# Minibinder substitutions against the Dicer-like protein 2 helicase domain

The site on the helicase ATP-binding domain of Emericella nidulans Dicer-like protein 2 poses a mixed chemical problem. A greasy patch of tryptophan, valine and alanine lies beside charged side chains and exposed backbone, and a 76-residue helical minibinder has to accommodate both. All structures and binding changes here are computed, not measured in the lab.

Target sequence: MFEASLKGNIIVVMGTGSGKTQIALLRIIHELENSDGKLIWFLAPTVPLCLQQHRVISQHIPAVKSRTLLGSDKVELWTEQAVWDAVLEGLQVIVSTPAVLHDAMTHGFVRISRLGLLIFDEAHHCIRKHPTNMIMRNFYHPALQEYGPGAVPRILGLTASAGSSREGLQTIEMNLNSVC

Starting binder: SKEEIYQALLKEFVALVTEAESLEMRAEELQDLLDAGEADDPELTKETVKTLKKMIKVVQKKMIIVHNQINELARQ

Structure prediction before any mutation:
């Protein structure tokens, strides 16, 4: 799974447990070692999951410069580029909800080209009007189409859902520009 | 100077963001203990979580005030 994540955008479908998280940690470590200064952004669907995943990342990668960004508490107030720049200064990994990143991108404070790796926890949510799909639809795919693969981050999806249908899974793969 | 005040406000805002994150992380750690049935004193632990959540709200209010001060200086 990890080796496949280096060769292309993938969705890791594994049951609940530490297996998916371990693949994500290895991929983050690889990105940090080969980074050209671009951000790693880890998307988790809820505030508790953001805090949990950030704790896991910090424990397993003690030297990493990382932070959570939580929309319900902080980010809706950040209406100045200088505030965003100050908070993001020196960071390597950001953990947030999808709504936080989507809002920052919508206002122009965070450009998709600043990201080197974008990780989707609960990747099966990336459909329709869910904020994960709004990020992909409004920012990722247009940038990929207009400027090519070098203008967008690599994608890693994580889900425990085996998919209830082939059509549903194919939709998620298309939205995330990824394969299972 | 105005520039020094502006930079100090930015640093204060980042410190408030960091404080809120620390409080949220501690509240989650205690909630995890409650959920697992591993809290030494579950009723005290529940009250501690409530207190942490109130402290988070206080930090959020401070963040609003500091951000408004940043905005005012940016517009001068």
């Amino acid at each position: 799974m990890f080796e496949a994540s280096l060769k292309g955008n993938i969705i890791v479908v594994m049951g609940t447990g530490s297996g998916k998280t371990q693949i994500a940690l290895l991929r983050i470590i690889h990105e940090l070692e080969n980074s050209d200064g671009k951000l790693i952004w880890f998307l988790a669907p809820t505030v508790p999951l953001c805090l949990q995943q950030h704790r896991v990342i910090s424990q397993h990668i003690p030297a990493v410069k990382s932070r959570t960004l939580l929309g319900s508490d902080k980010v809706e107030l950040w209406t100045e580029q200088a505030v965003w720049d100050a908070v993001l200064e020196g960071l390597q990994v950001i953990v947030s909800t999808p709504a936080v990143l989507h809002d920052a991108m919508t206002h122009g404070f965070v450009r998709i080209s600043r990201l080197g790796l974008l990780i989707f926890d609960e990747a099966h949510h990336c459909i329709r009007k869910h904020p994960t799909n709004m990020i992909m639809r409004n920012f990722y795919h247009p940038a990929l189409q207009e400027y090519g693969p070098g203008a967008v981050p690599r994608i890693l999806g994580l889900t425990a859902s085996a998919g209830s249908s082939r059509e549903g899974l194919q939709t998620i793969e298309m939205n995330l520009n990824s394969v299972c | 100077s105005k520039e020094e005040i502006y930079q100090a406000l930015l640093k204060e805002f980042v410190a408030l963001v960091t404080e809120a994150e620390s409080l949220e992380m501690r509240a989650e750690e205690l909630q995890d203990l409650l959920d697992a049935g591993e809290a030494d004193d579950p009723e005290l632990t529940k009250e501690t979580v409530k207190t942490l959540k109130k402290m988070i709200k206080v930090v959020q209010k401070k963040m609003i005030i500091v951000h408004n001060q940043i905005n005012e200086l940016a517009r001068q």

Each step alters the baseline, meaning the best-ranked binder so far.

## Step 1: phenylalanine 13 to tyrosine

Relative to the baseline, phenylalanine 13 to tyrosine is predicted to strongly disfavor complex formation. In binder helix 1, Phe13 rests against the target's Trp78, Val83 and Val87. The variant cannot be placed reliably, perhaps because this nonpolar patch offers a buried hydroxyl no partner. Phe13 stays.

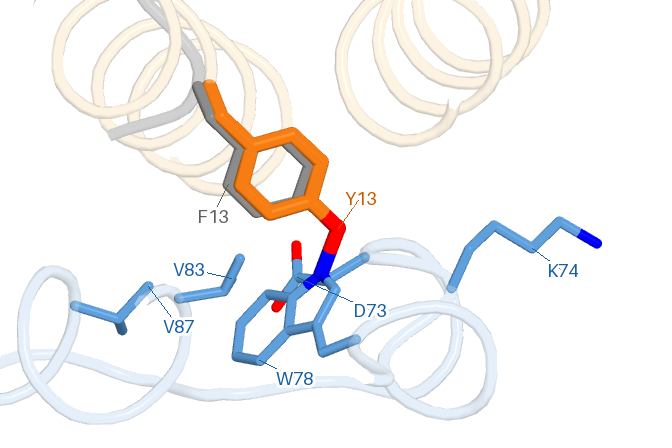
Phenylalanine 13 (gray) to tyrosine (orange), with target Trp78, Val83 and Val87 in blue. In every panel, a dashed line is a polar contact in that particular model; the text goes by what most predictions agree on, which may be fewer bonds.

## Step 2: glutamate 21 to asparagine

Glutamate 21 to asparagine gives roughly unchanged predicted affinity. Glu21, in binder helix 1, forms a salt bridge with target Arg67 and hydrogen-bonds to target Thr68. The shorter, neutral amide keeps the hydrogen bonds but not the bridge, suggesting that the charge is dispensable. The baseline stands.

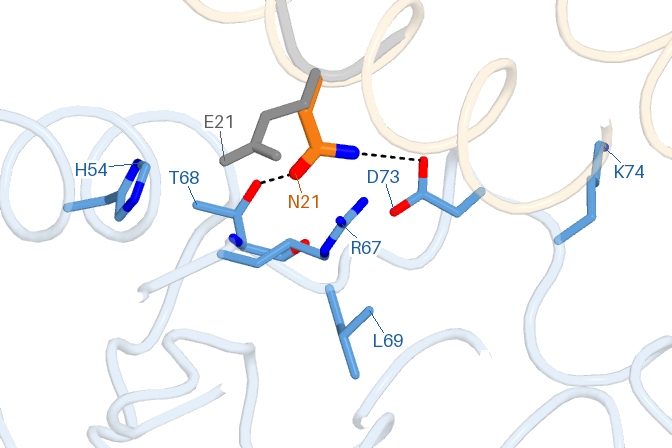
Glutamate 21 to asparagine, beside target Arg67 and Thr68.

## Step 3: histidine 67 to asparagine

By the model's reckoning, the histidine 67 to asparagine variant binds about as well as the baseline. From binder helix 2, His67 hydrogen-bonds to the target backbone at Leu77 and Thr79 and leans on target Trp78, Thr79 and Val83. Asparagine keeps only the Leu77 bond, so the ring apparently brings little net benefit. The substitution is not kept.

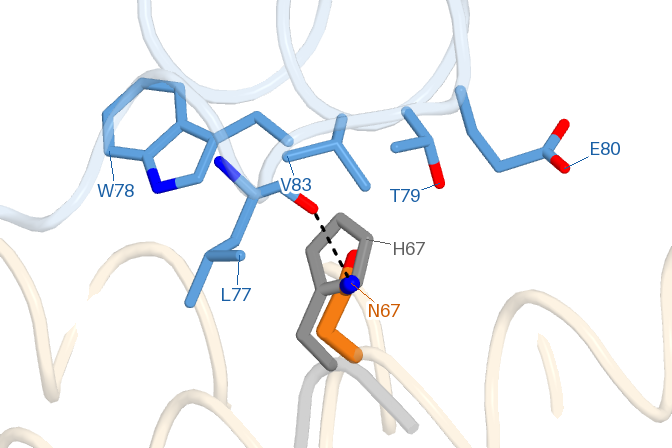
Histidine 67 to asparagine, with target Leu77, Trp78 and Thr79.

## Step 4: isoleucine 70 to serine

Isoleucine 70 to serine is predicted to be strongly affinity-reducing. Ile70, in binder helix 2, covers target Val83, and with serine no dependable binding arrangement emerges. A small polar side chain probably cannot replace that hydrophobic cover. Ile70 stays.

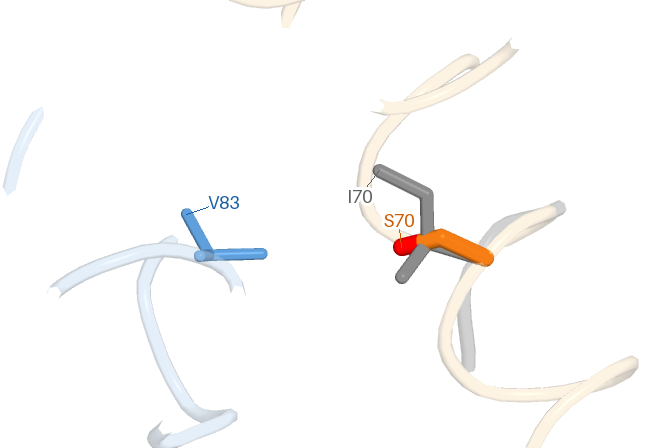
Isoleucine 70 to serine, overlaid on the earlier design's pose beside target Val83.

## Step 5: glutamate 21 to glutamine and methionine 63 to isoleucine

With glutamate 21 to glutamine and methionine 63 to isoleucine, modelled affinity seems about the same as the baseline's. Binder Gln21 still touches target Arg67 and bonds to target Thr68, without the salt bridge. In binder helix 2, Met63 only grazes target Asp73 and Trp78, and isoleucine makes no lasting contact. Neither substitution is carried forward.

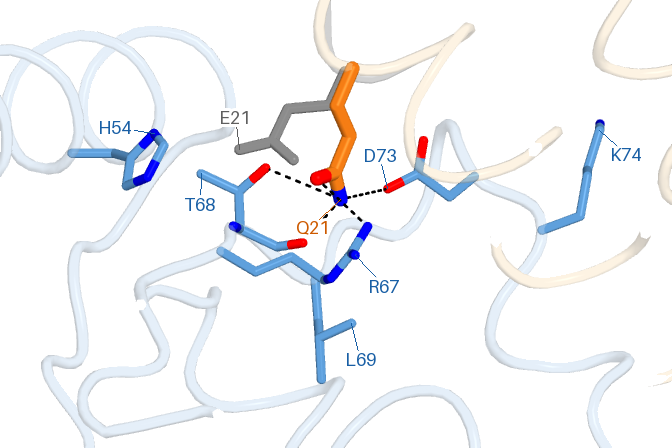
Glutamate 21 to glutamine, near target Arg67 and Thr68.

## Step 6: histidine 67 to valine

Histidine 67 to valine is predicted to strongly favor complex formation relative to the baseline. Valine gives up histidine's backbone hydrogen bonds and nestles against target Leu77 and Trp78. Elsewhere, binder Tyr6, Met25 and Ile64 pick up target Ala82, His54 and Lys74, respectively. Since asparagine makes little difference here, the gain plausibly comes from nonpolar character more than from smaller size. Val67 enters the baseline.

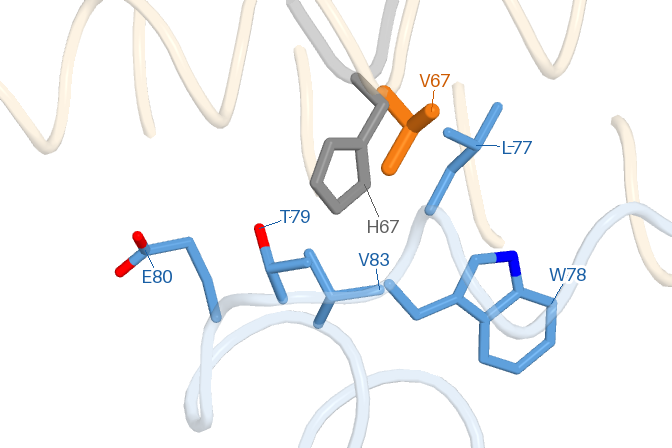
Histidine 67 to valine, with target Leu77, Trp78 and Val83.

## Step 7: valine 14 to isoleucine

Valine 14 to isoleucine brings a predicted affinity loss. Both side chains reach from binder helix 1 to target Ala86 and Val87. The salt bridge from binder Glu21 to target Arg67 disappears, but it also does so harmlessly in step 2, so the contacts do not explain the loss. The extra carbon may crowd a close fit. Val14 stays.

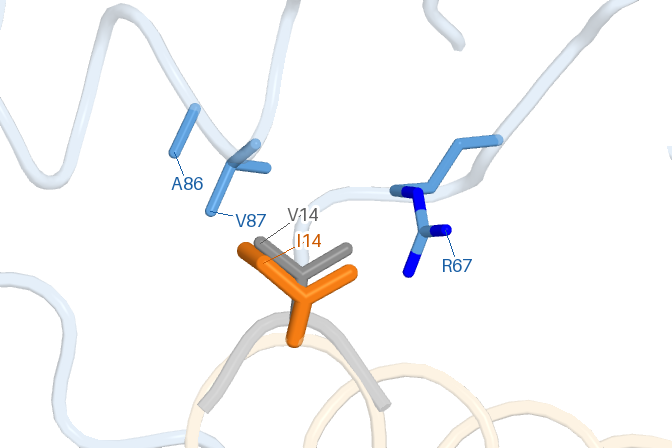
Valine 14 to isoleucine, with target Arg67, Ala86 and Val87.

## Step 8: leucine 10 to phenylalanine and glutamate 21 to aspartate

The model rates the variant combining leucine 10 to phenylalanine and glutamate 21 to aspartate a far weaker binder than the baseline. Leu10, in binder helix 1, lies against target Ala82 and Val83, while binder Glu21 engages target Arg67 and Thr68. The variant has no trustworthy placement. An oversized ring or a shortened acid could be responsible, and this step cannot separate them. Both are dropped.

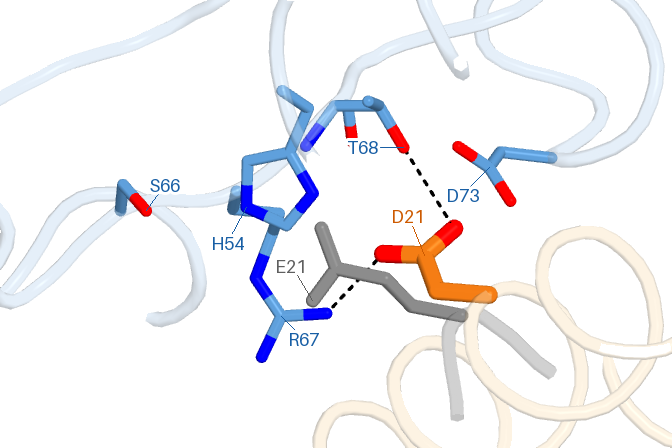
Glutamate 21 to aspartate, near target Ser66, Arg67 and Thr68.

## Step 9: glutamate 21 to glycine

Glutamate 21 to glycine is computed to be affinity-enhancing. Glycine loses the salt bridge and the bonds to target Thr68, and merely brushes target Arg67. Binder Val17 gains a backbone hydrogen bond to that arginine as binder Thr18 loses its own bond to it, and Val17 trades target Trp78 for Val87.

Asparagine and glutamine remove the charge without a gain on the earlier baseline, so the benefit may come from clearing away the side chain and letting the helix settle differently. Gly21 joins the baseline.

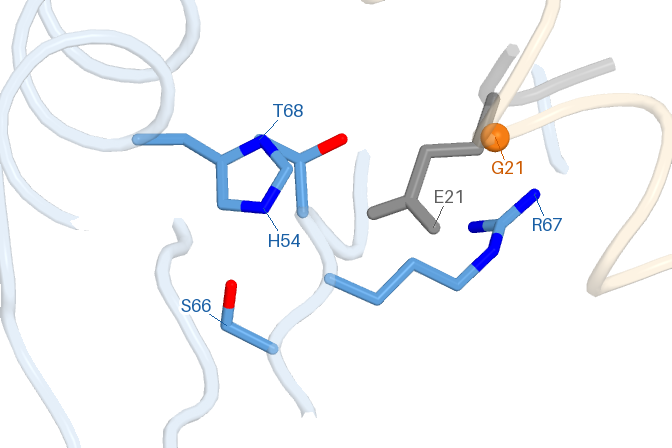
Glutamate 21 to glycine, with target His54, Arg67 and Thr68.

## Step 10: alanine 20 to lysine and glutamate 28 to phenylalanine

Together, alanine 20 to lysine and glutamate 28 to phenylalanine give higher predicted affinity than the baseline. Both lie in binder helix 1. Ala20 hardly reaches target Arg67, whereas lysine hydrogen-bonds to target Ser72 and forms a salt bridge with target Asp73. Glu28 touches target Leu51, while phenylalanine spreads across the target's Leu51, Gln52 and Arg55. Charge pairing and broader packing are both plausible contributors, though neither is isolated here. Both substitutions are carried forward.

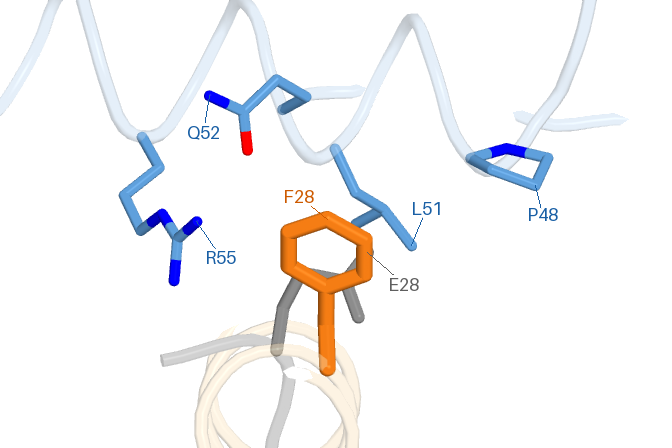
Glutamate 28 to phenylalanine, with target Leu51, Gln52 and Arg55.

## Step 11: glutamate 24 to aspartate and phenylalanine 28 to glutamine

Glutamate 24 to aspartate with phenylalanine 28 to glutamine is expected to leave complex formation essentially unaffected. In binder helix 1, Asp24 exchanges a hydrogen bond to target Ser72 for contact with target Leu51, and remains near the like charge of target Asp73. Binder Gln28 touches target Pro48 and Leu51 but leaves Gln52 and Arg55. A new bond from binder Asp32 to target Gln52 may compensate. The baseline stands.

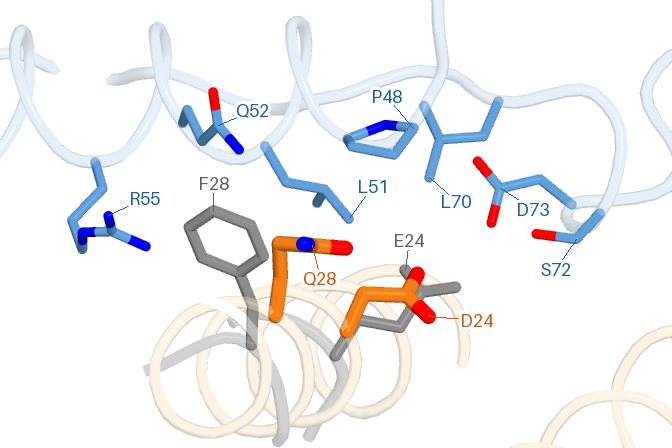
Phenylalanine 28 to glutamine and glutamate 24 to aspartate, with target Pro48, Leu51, Ser72 and Asp73.

## Step 12: lysine 20 to asparagine

Lysine 20 to asparagine leaves predicted affinity near parity with the baseline. Lysine's salt bridge gives way to hydrogen bonds with target Asp73 and the backbone of target Ser72. A neutral polar group therefore seems sufficient here. Lys20 stays.

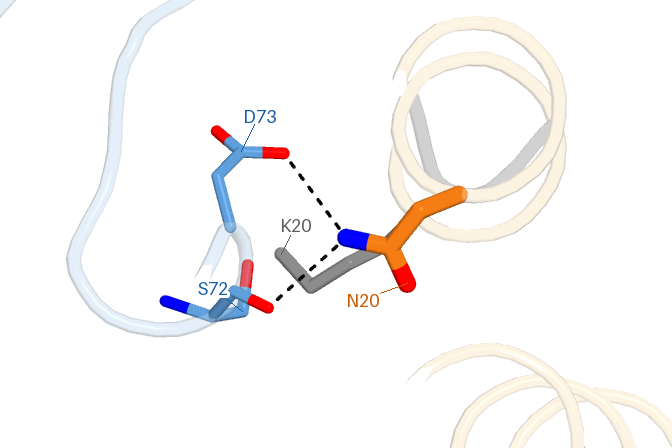
Lysine 20 to asparagine, beside target Ser72 and Asp73.

## Step 13: glutamate 24 to glycine

As modelled, the glutamate 24 to glycine variant is about as good a binder as the baseline. Removing the side chain sacrifices the hydrogen bond to target Ser72 but also takes a negative charge away from target Asp73. These effects may cancel. Glu24 is retained.

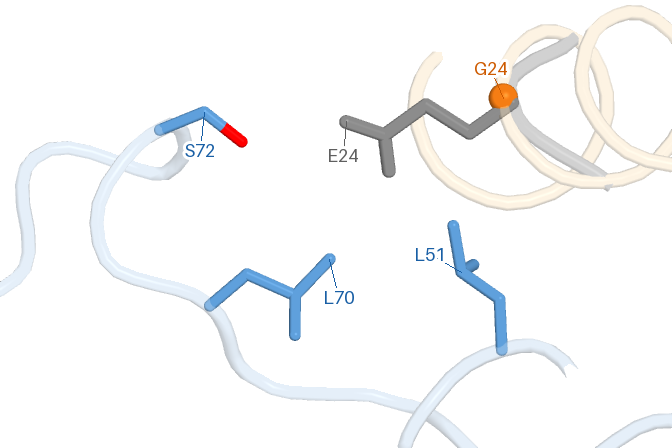
Glutamate 24 to glycine, with target Leu51, Leu70 and Ser72.

## Step 14: aspartate 32 to glutamine and glutamate 47 to alanine

Aspartate 32 to glutamine with glutamate 47 to alanine is predicted to be roughly affinity-neutral. In binder helix 1, Gln32 replaces a salt bridge to target Arg55 with hydrogen bonds to target Gln52 and Arg55, while binder Phe28 loses touch with that arginine. This looks like an even trade. Position 47, in binder helix 2, has no persistent target contact either way. Neither substitution is kept.

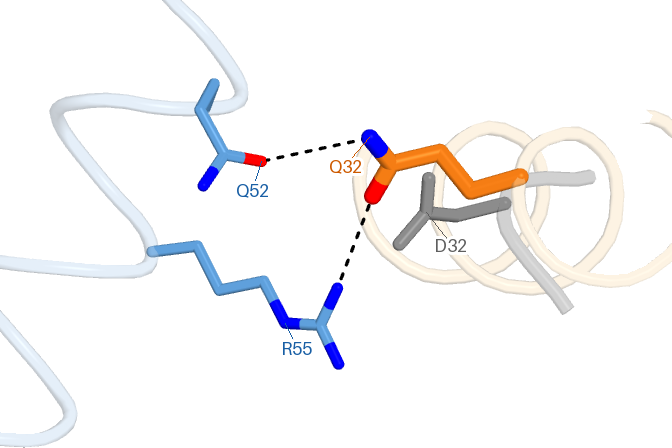
Aspartate 32 to glutamine, beside target Gln52 and Arg55.

## Step 15: leucine 10 to phenylalanine and phenylalanine 28 to methionine

With leucine 10 to phenylalanine and phenylalanine 28 to methionine, computed affinity is far lower than the baseline's. Both positions keep their target partners: Ala82, Val83 and Ala86 for position 10, and Leu51, Gln52 and Arg55 for position 28. Binder Tyr6 and Val17, however, lose target Ala82 and Val87, respectively. Phe10 also features in the loss at step 8, hinting that its ring props the helix away from the patch, but it is never tested alone. Both substitutions are dropped.

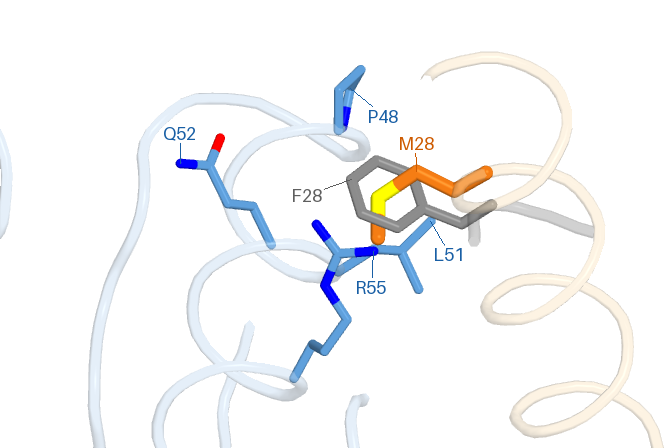
Phenylalanine 28 to methionine, with target Leu51, Gln52 and Arg55.

## The resulting design and what the target wants

The best design carries alanine 20 to lysine, glutamate 21 to glycine, glutamate 28 to phenylalanine and histidine 67 to valine. Its predicted binding ranks far above that of the start, and its interface is modelled with confidence.

Final binder: SKEEIYQALLKEFVALVTEKGSLEMRAFELQDLLDAGEADDPELTKETVKTLKKMIKVVQKKMIIVVNQINELARQ

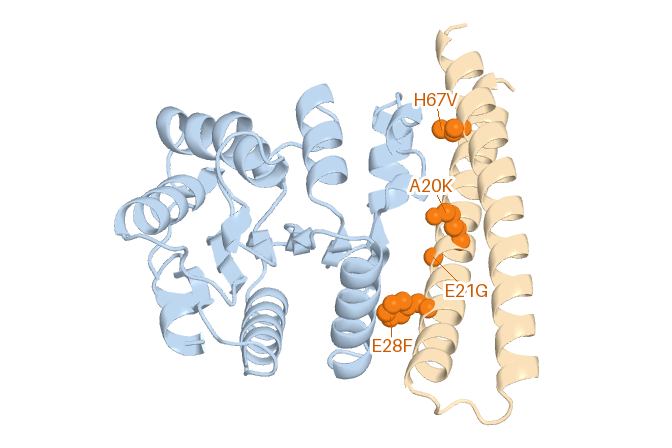
The whole final complex, with the target pale blue, the binder pale orange and side chains that differ from the start as orange spheres.

The predictions favor a closely fitted nonpolar face, with binder Leu10, Phe13, Val14, Val17, Val67 and Ile70 covering the target's Leu77, Trp78, Ala82, Val83, Ala86 and Val87. At binder position 67, compact hydrophobic packing outranks hydrogen bonding. The changes to avoid are hydroxyl-bearing side chains at 13 and 70, and extra bulk at 14 and probably at 10.

Along the polar part of the site, the predictions favor glycine at binder position 21, near target Arg67. They also favor pairing a polar residue at 20 that reaches target Ser72 and Asp73 with a side chain at 28 that covers target Leu51. Lysine and phenylalanine serve, though neither appears essential, and binder positions 24 and 32 tolerate the substitutions tried. Individual salt bridges seem to matter less than the fit of the hydrophobic face.